# Minibinder variants against a DUF4440 domain-containing protein

The target was a DUF4440 domain-containing protein from Hyphomonadaceae.

Target sequence: MKTTFASLFIASTMAFAPMSFADETTNTDLEFETAKDIIWEKELSIYAGRGDGDLGPYISNLAEGYSAWSPHMSTPNSAEAMYAAADRMTDQTEEELAMEFVGFTLNGTTAIIYYQTHMTRNGAGEEVDHRYEVTHTWAYEDGAWKVLGGMARSRPDRD

Starting binder: MRIGGDAEGARALKEAAAMERLRRTDPELKAMTQDEFFERLAERLREAGFSEEDIAIFMLLSP

Here is the predicted structure of the unmutated complex.
């Protein structure tokens, strides 16, 4: 004895179209903007710390398993390389660097940010012109977004 | 307070800036991409006596 009774029939007709469509989009947009704003503020803080000769903001935001590929290195670096750099860093406090947000992707507990950097004065106060396109992958762990890795490349010449 | 000597870091930054100034007027350097320029800079740092470890730390912090 099977009750093809109305319950399956009712569920198939009315509940489908409008509700699942609208609600998911709205919630996803809020999650996206919240993660984007938090991660972008952390990126700004990391670079501001570096400009003050302090890698503390970067190191405190490294995820377990961090590995990133700086553009002039032959292989990716580990968190140990970043710790070594922090131990050798001086009061190189004269850096001038502009950052421009480019893009952001969120998928669950993984996010990817893209931005550009333009350094016009290095940490010793000398004029330079260094331009990069940067990406970091962030992972949500232990209640916070942390940098898991990244890569940067030189921006194309714009003569 | 300064811990450990980072006089080498300051010297590396000075070398990079000197080459960047030359790049604006030197035809060979001006023709280089940023990547080619930094490869040449790494060579100059080696010639100036920087260790491979110090060069790697400098390049790690370039972006």

All structures and effects described here were computed, and none was confirmed by experiment.

## D6F/E20Q

In the starting binder, D6 hydrogen-bonded to target T90 and E20 lay against target V128. With D6F/E20Q, the modelled interface deteriorated sharply. F6 met target D87, while Q20 kept V128 and added target H130 and a hydrogen bond to N122. Losing the T90 bond may have contributed, but neither mutation was tested alone.

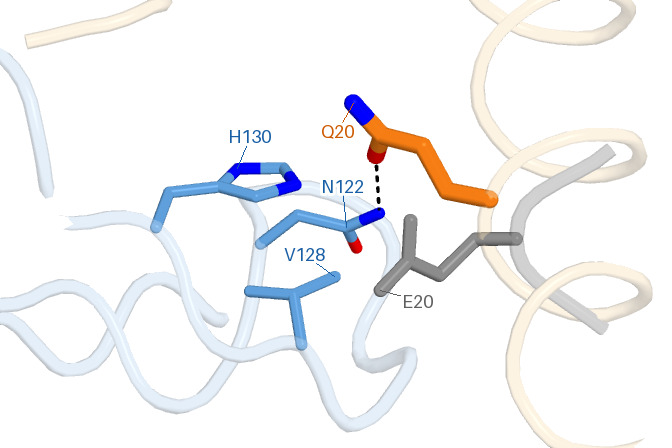
E20Q near target N122, V128 and H130, with the old binder laid onto the new pose (old side chain gray, new orange, target residues blue). Each close-up shows one of several predicted models, with close polar atoms joined by dashes; the discussion ignores those that don't recur across predictions.

## Q34S/M59D

Binder Q34 contacted target H130 and Y132 and hydrogen-bonded to S154 and the R131 backbone; binder M59 touched target H72. Q34S/M59D weakened the modelled interaction. Both new residues hydrogen-bonded to target H72, and D59 also to S70 and M73. Serine was probably too short to reach the glutamine's partners.

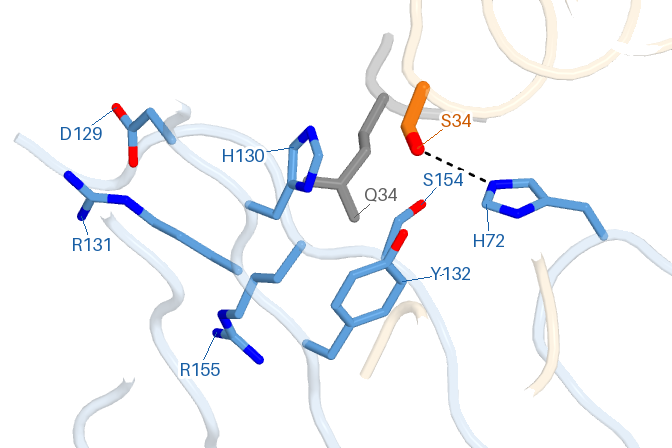
Q34S with target H72, H130, R131, Y132 and S154.

## R24E/P63S

Binder R24 only grazed target V128, while the terminal P63 touched target P71, Y132 and A152 and made a backbone hydrogen bond to R50. R24E/P63S was predicted to be advantageous and was carried forward. E24 had no lasting contact, S63 kept P71 and Y132, and binder M59 gained target P71. These contacts did not clearly explain the gain.

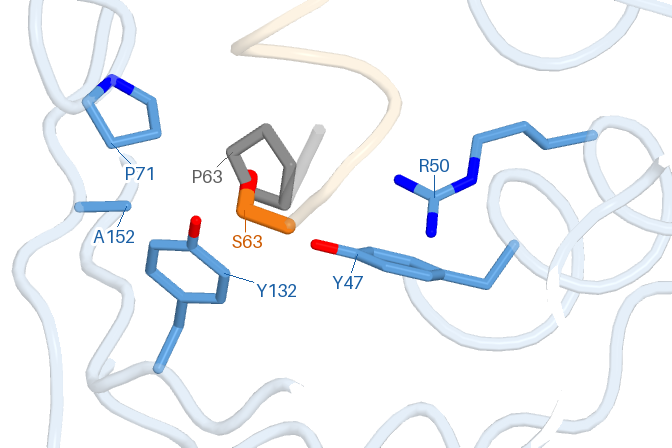
P63S with target R50, P71, Y132 and A152.

## E20Y/I55P

Binder E20 touched target V128 and hydrogen-bonded to H130, and binder I55 rested on target M73. The E20Y/I55P variant was far less likely to bind, by the model, than the best design so far. It could not be placed reliably on the target. Proline lacks a backbone amide hydrogen and may have disrupted helix 4.

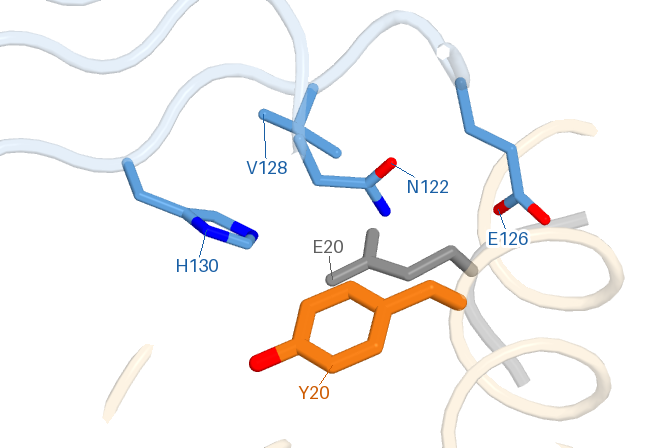
E20Y, laid onto the earlier design's pose, near target V128 and H130.

## G5P/A12M/A56S

Binder G5 brushed target R88, A12 had no stable partner, and A56 touched target M73 and bonded through its backbone to S70. G5P/A12M/A56S improved the modelled interface and was retained. P5 made no persistent contact, M12 reached target M89, and the S56 hydroxyl bonded to target S70 and N77. Either the hydrophobic or the polar additions could have helped.

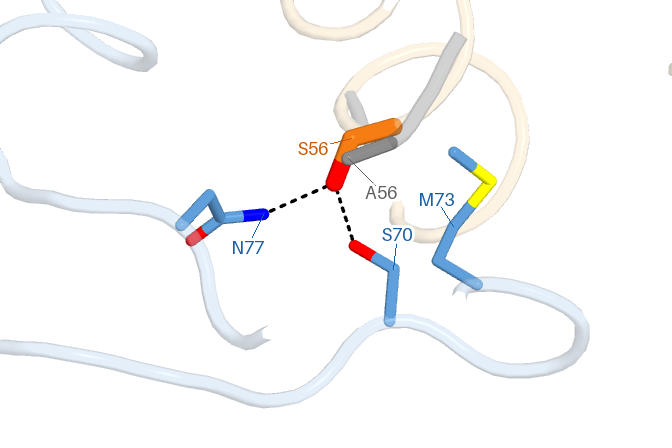
A56S with target S70, M73 and N77.

## D6Y/L60K/S63G

Binder D6 touched target R88, and L60 lay against target Y58, S70 and M82. Binder S63 contacted target P71 and Y132, with backbone bonds to Y47 and T117. D6Y/L60K/S63G was expected to reduce affinity. Y6 disengaged and G63 kept only the T117 bond, losses that may have outweighed new hydrogen bonds from K60 to target R50 and Y66.

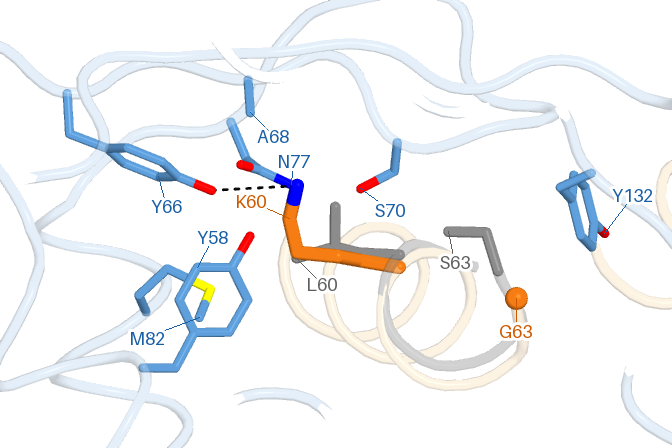
L60K and S63G with target Y58, Y66, M82 and Y132.

## E24H/I57D

Binder E24 had no regular partner, whereas I57 sat against target A81, M82 and A85. The modelled interaction got weaker with E24H/I57D. H24 stayed free, and D57 kept A85 and formed a salt bridge with target R88. The binder shifted, and its Q34 lost target R131 and Y132. A carboxylate probably suited the nonpolar patch poorly.

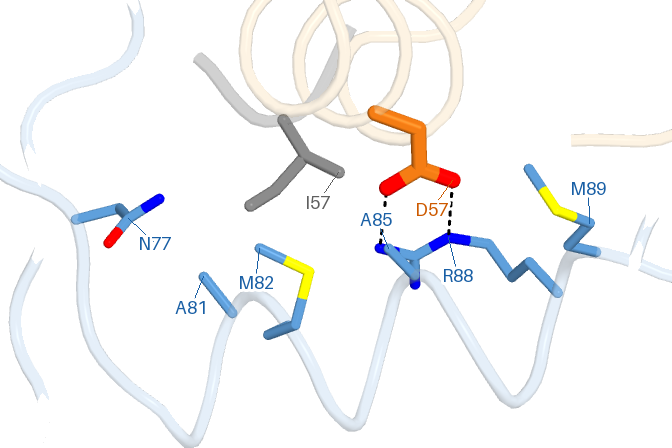
I57D with target A81, M82, A85 and R88.

## D6K/L13M

Binder D6 contacted target R88, and L13 touched target Q92 and A124. D6K/L13M was expected to enhance affinity, and this variant became the best design so far. K6 lay against target D87, while M13 added target N122 and G123 to the leucine's contacts. Better charge complementarity or the flexible methionine's fit along this loop could account for the gain.

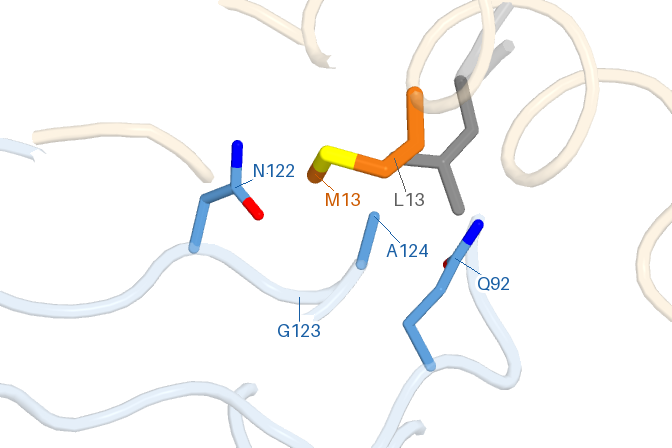
L13M with target Q92, N122, G123 and A124.

## F38V/E52Q

Binder F38 rested against target H72 and H130, and E52 skimmed target M73. F38V/E52Q was predicted to be severely damaging. Q52 remained peripheral, but V38 reached only H72. The small, branched valine probably could not span the histidines as the aromatic ring had.

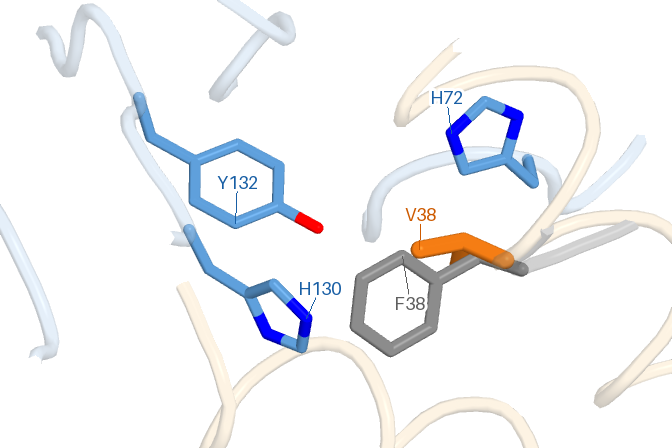
F38V with target H72, H130 and Y132.

## S56G/L60D

Binder S56 bonded to target S70 and N77 and touched M73; binder L60 touched target Y58 and made a backbone bond to R50. S56G/L60D was predicted to be tolerated, with little change, and was not adopted. G56 bonded to S70 and N77 through its backbone, and D60 added hydrogen bonds to target Y58 and S70, possibly offsetting the lost hydroxyl.

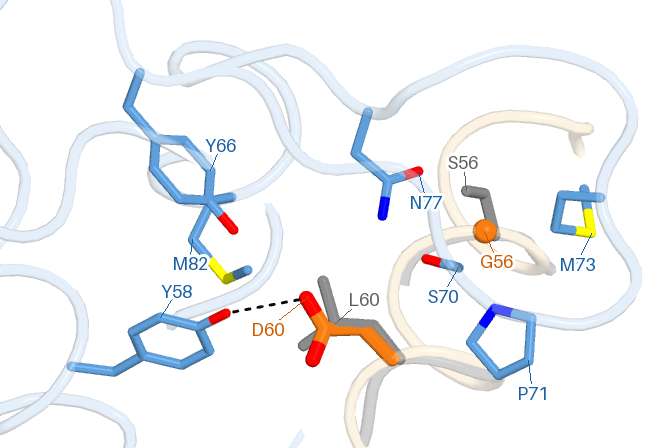
L60D and S56G with target Y58, S70, M73 and N77.

## R2H/E20R

Binder R2 lacked a steady partner, while E20 engaged target V128 and H130. The modelled interface deteriorated with R2H/E20R. H2 remained unengaged, and R20 left those residues for a salt bridge with target E126. Binder R21 lost some contact with E126, suggesting that the neighbouring arginines competed.

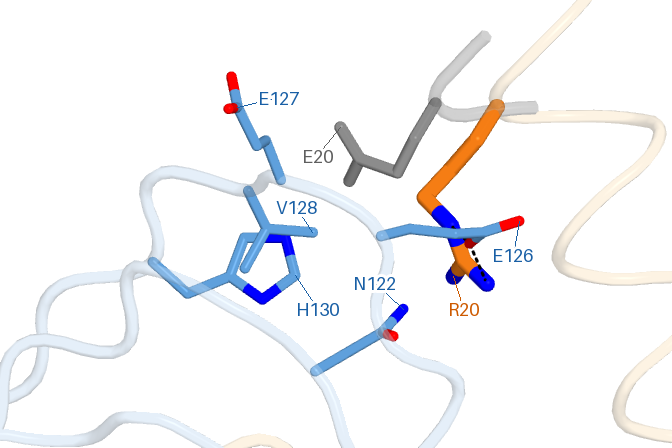
E20R with target E126, V128 and H130.

## A17V/Q34Y

Binder A17 touched target E126, and Q34 engaged target H130, R131, Y132 and S154. A17V/Q34Y made the modelled interaction much weaker. V17 kept E126, while Y34 retained only H130 and bonded to the target D129 backbone. The bulky ring apparently could not reproduce the amide's hydrogen bonds.

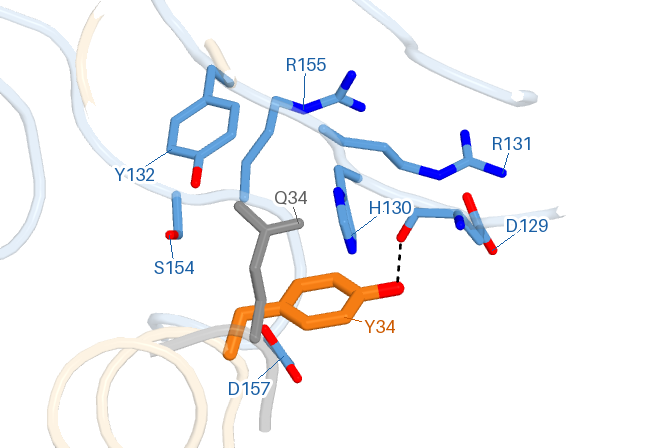
Q34Y with target D129, H130, R131, Y132 and S154.

## P5V/S63D

Binder P5 grazed target D87, and S63 touched target P71 and Y132, with backbone bonds to Y47 and R50. By the model, P5V/S63D left the design less likely to bind. V5 stayed marginal. D63 gained target A152 and T117, but both it and binder L60 lost their bonds to R50. The cause was unclear, since the favorable P63S variant had also lost an R50 bond.

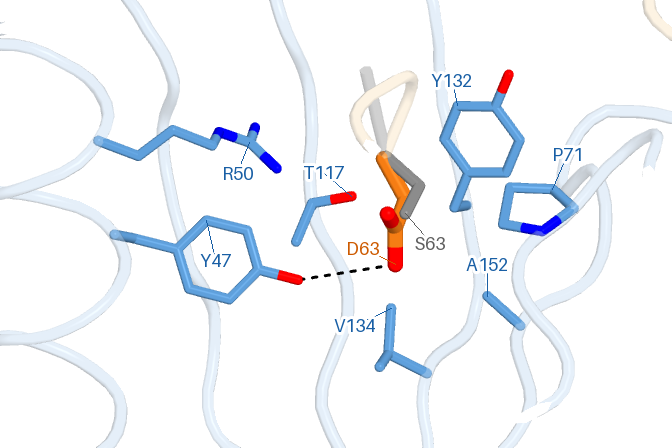
S63D with target Y47, R50, P71, T117 and Y132.

## R2E/E8R

Binder R2 had no consistent contact, and E8 lay against target R88. R2E/E8R left the modelled interface essentially unchanged and was not kept. E2 stayed free, and R8 placed a positive charge near R88. A new salt bridge between binder K6 and target D91 may have balanced the repulsion.

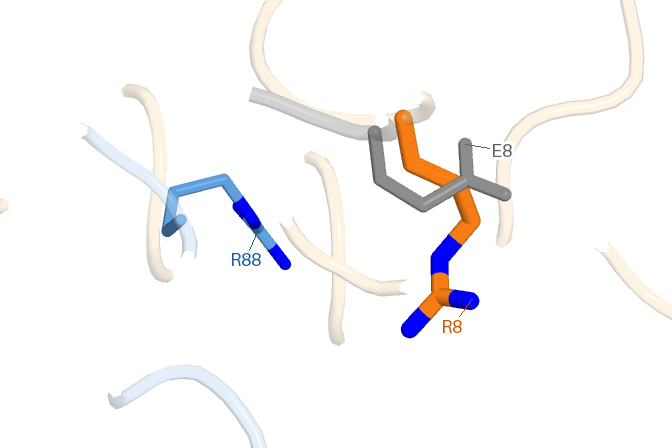
E8R with target R88.

## R21K/Q34D/L60M

Binder R21 formed a salt bridge with target E126, Q34 bonded to target R131 and S154, and L60 engaged target R50 and Y58. R21K/Q34D/L60M was predicted to be damaging. M60 added target M82, but K21 lost its partner and D34 made only glancing contacts. The shorter side chains at 21 and 34 probably lacked the necessary reach.

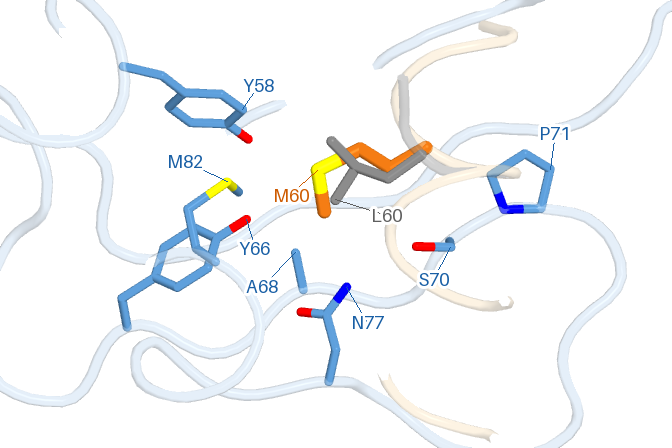
L60M with target Y58, S70 and M82.

## M12Y/R46D/E52K

Binder M12 rested on target M89, while R46 and E52 only brushed target M73. Reduced affinity was expected for M12Y/R46D/E52K. K52 remained marginal, Y12 and D46 had no lasting contacts, and binder D35 lost its hydrogen bond to target H72. The rigid tyrosine may have fitted M89 less well than methionine.

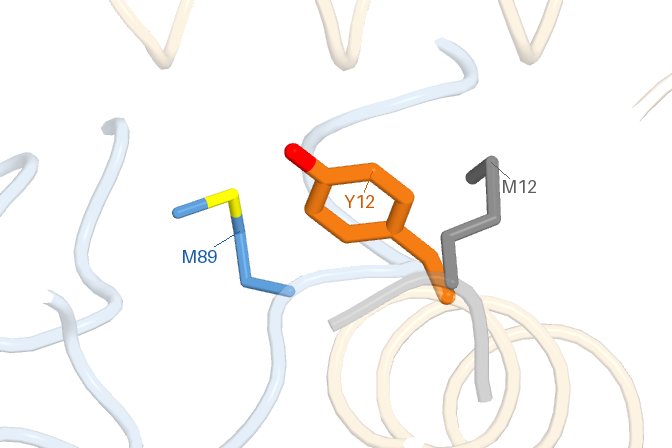
M12Y with target M89.

## F38I/I57V

Binder F38 spanned target H72 and H130, and I57 contacted target N77, A81, M82 and A85. With F38I/I57V, the modelled interaction weakened. V57 exchanged N77 for target M89, and I38 lost H130, as valine had at that position. This again suggested a benefit from the larger aromatic ring.

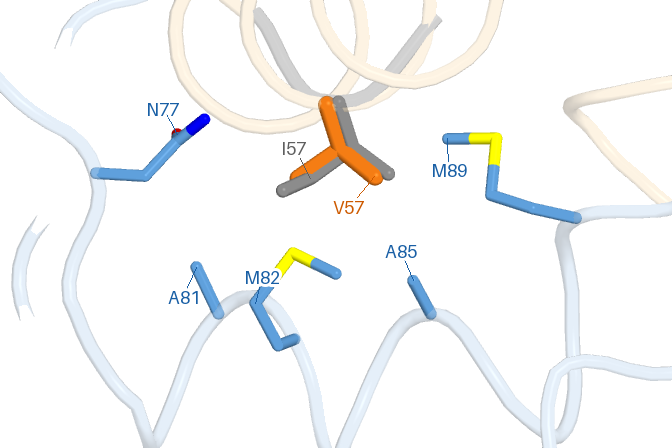
I57V with target N77, A81, M82, A85 and M89.

## I57Q/L60V/L61H

Binder I57 covered the patch around target M82, L60 touched target Y58, and L61 met target R50, L55 and M89. I57Q/L60V/L61H caused a large deterioration of the modelled interface. Q57 moved toward target A84 and R88, V60 to target M73 and M82, and H61 lost L55. The leucines' backbone bonds to R50 also disappeared. Helix 4 had probably lost much of its hydrophobic fit.

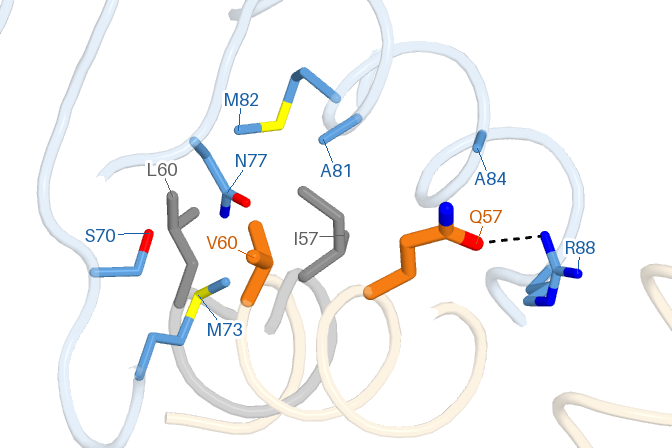
I57Q and L60V with target M73, M82, A84 and R88.

## E20R/I55M/L61R

Binder E20 engaged target V128 and H130, I55 touched target M73, and L61 contacted target R50, L55 and M89. E20R/I55M/L61R was expected to reduce affinity greatly. M55 kept M73, and R20 again turned to target E126. R61 left R50 and L55 and bonded to target T90 and Q92. The new polar contacts apparently did not compensate for those displaced.

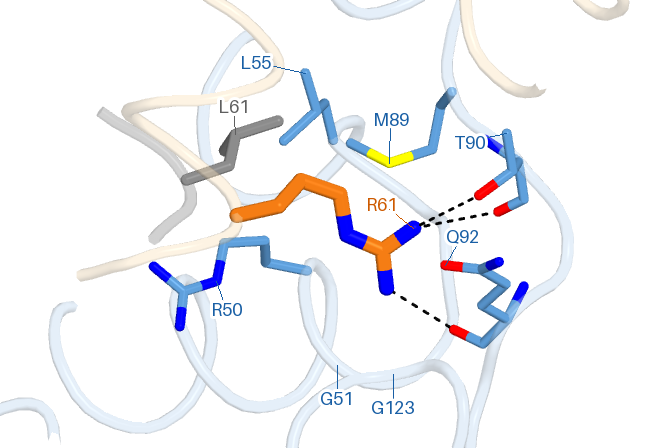
L61R with target R50, L55, M89, T90 and Q92.

## Final design

The best design overall combined G5P/D6K/A12M/L13M/R24E/A56S/P63S. Its modelled interface was confidently predicted and much improved over the start.

Final binder: MRIGPKAEGARMMKEAAAMERLRETDPELKAMTQDEFFERLAERLREAGFSEEDISIFMLLSS

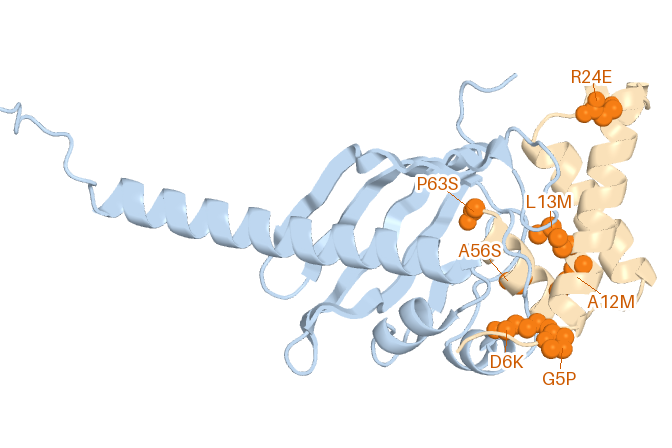
The final complex, with the target pale blue, the binder pale orange and side chains that differ from the start as orange spheres.

## What the predictions favored

Because mutations were always combined, preferences at single positions remained inferences. On binder helix 3, the predictions favored glutamine at 34, bonding to target R131 and S154, and phenylalanine at 38, spanning target H72 and H130. On helix 4, they favored hydrophobic I57 against target A81, M82 and A85, and L61 against target L55 and M89. A small residue suited binder position 56 beside target S70 and N77, and position 60 tolerated aspartate when paired with G56. Serine was preferred at the C-terminus.

On helix 1, the favored residues were flexible methionines at 12 and 13, against target M89 and the N122–A124 loop, with E20 bonding to target H130 and R21 pairing with target E126. Lysine at binder position 6 complemented target D87.

The predictions argued against replacing binder E20 or Q34, shrinking F38, putting proline in helix 4, or placing polar side chains at 57 and 61. New hydrogen bonds and salt bridges seldom helped when they displaced these established contacts.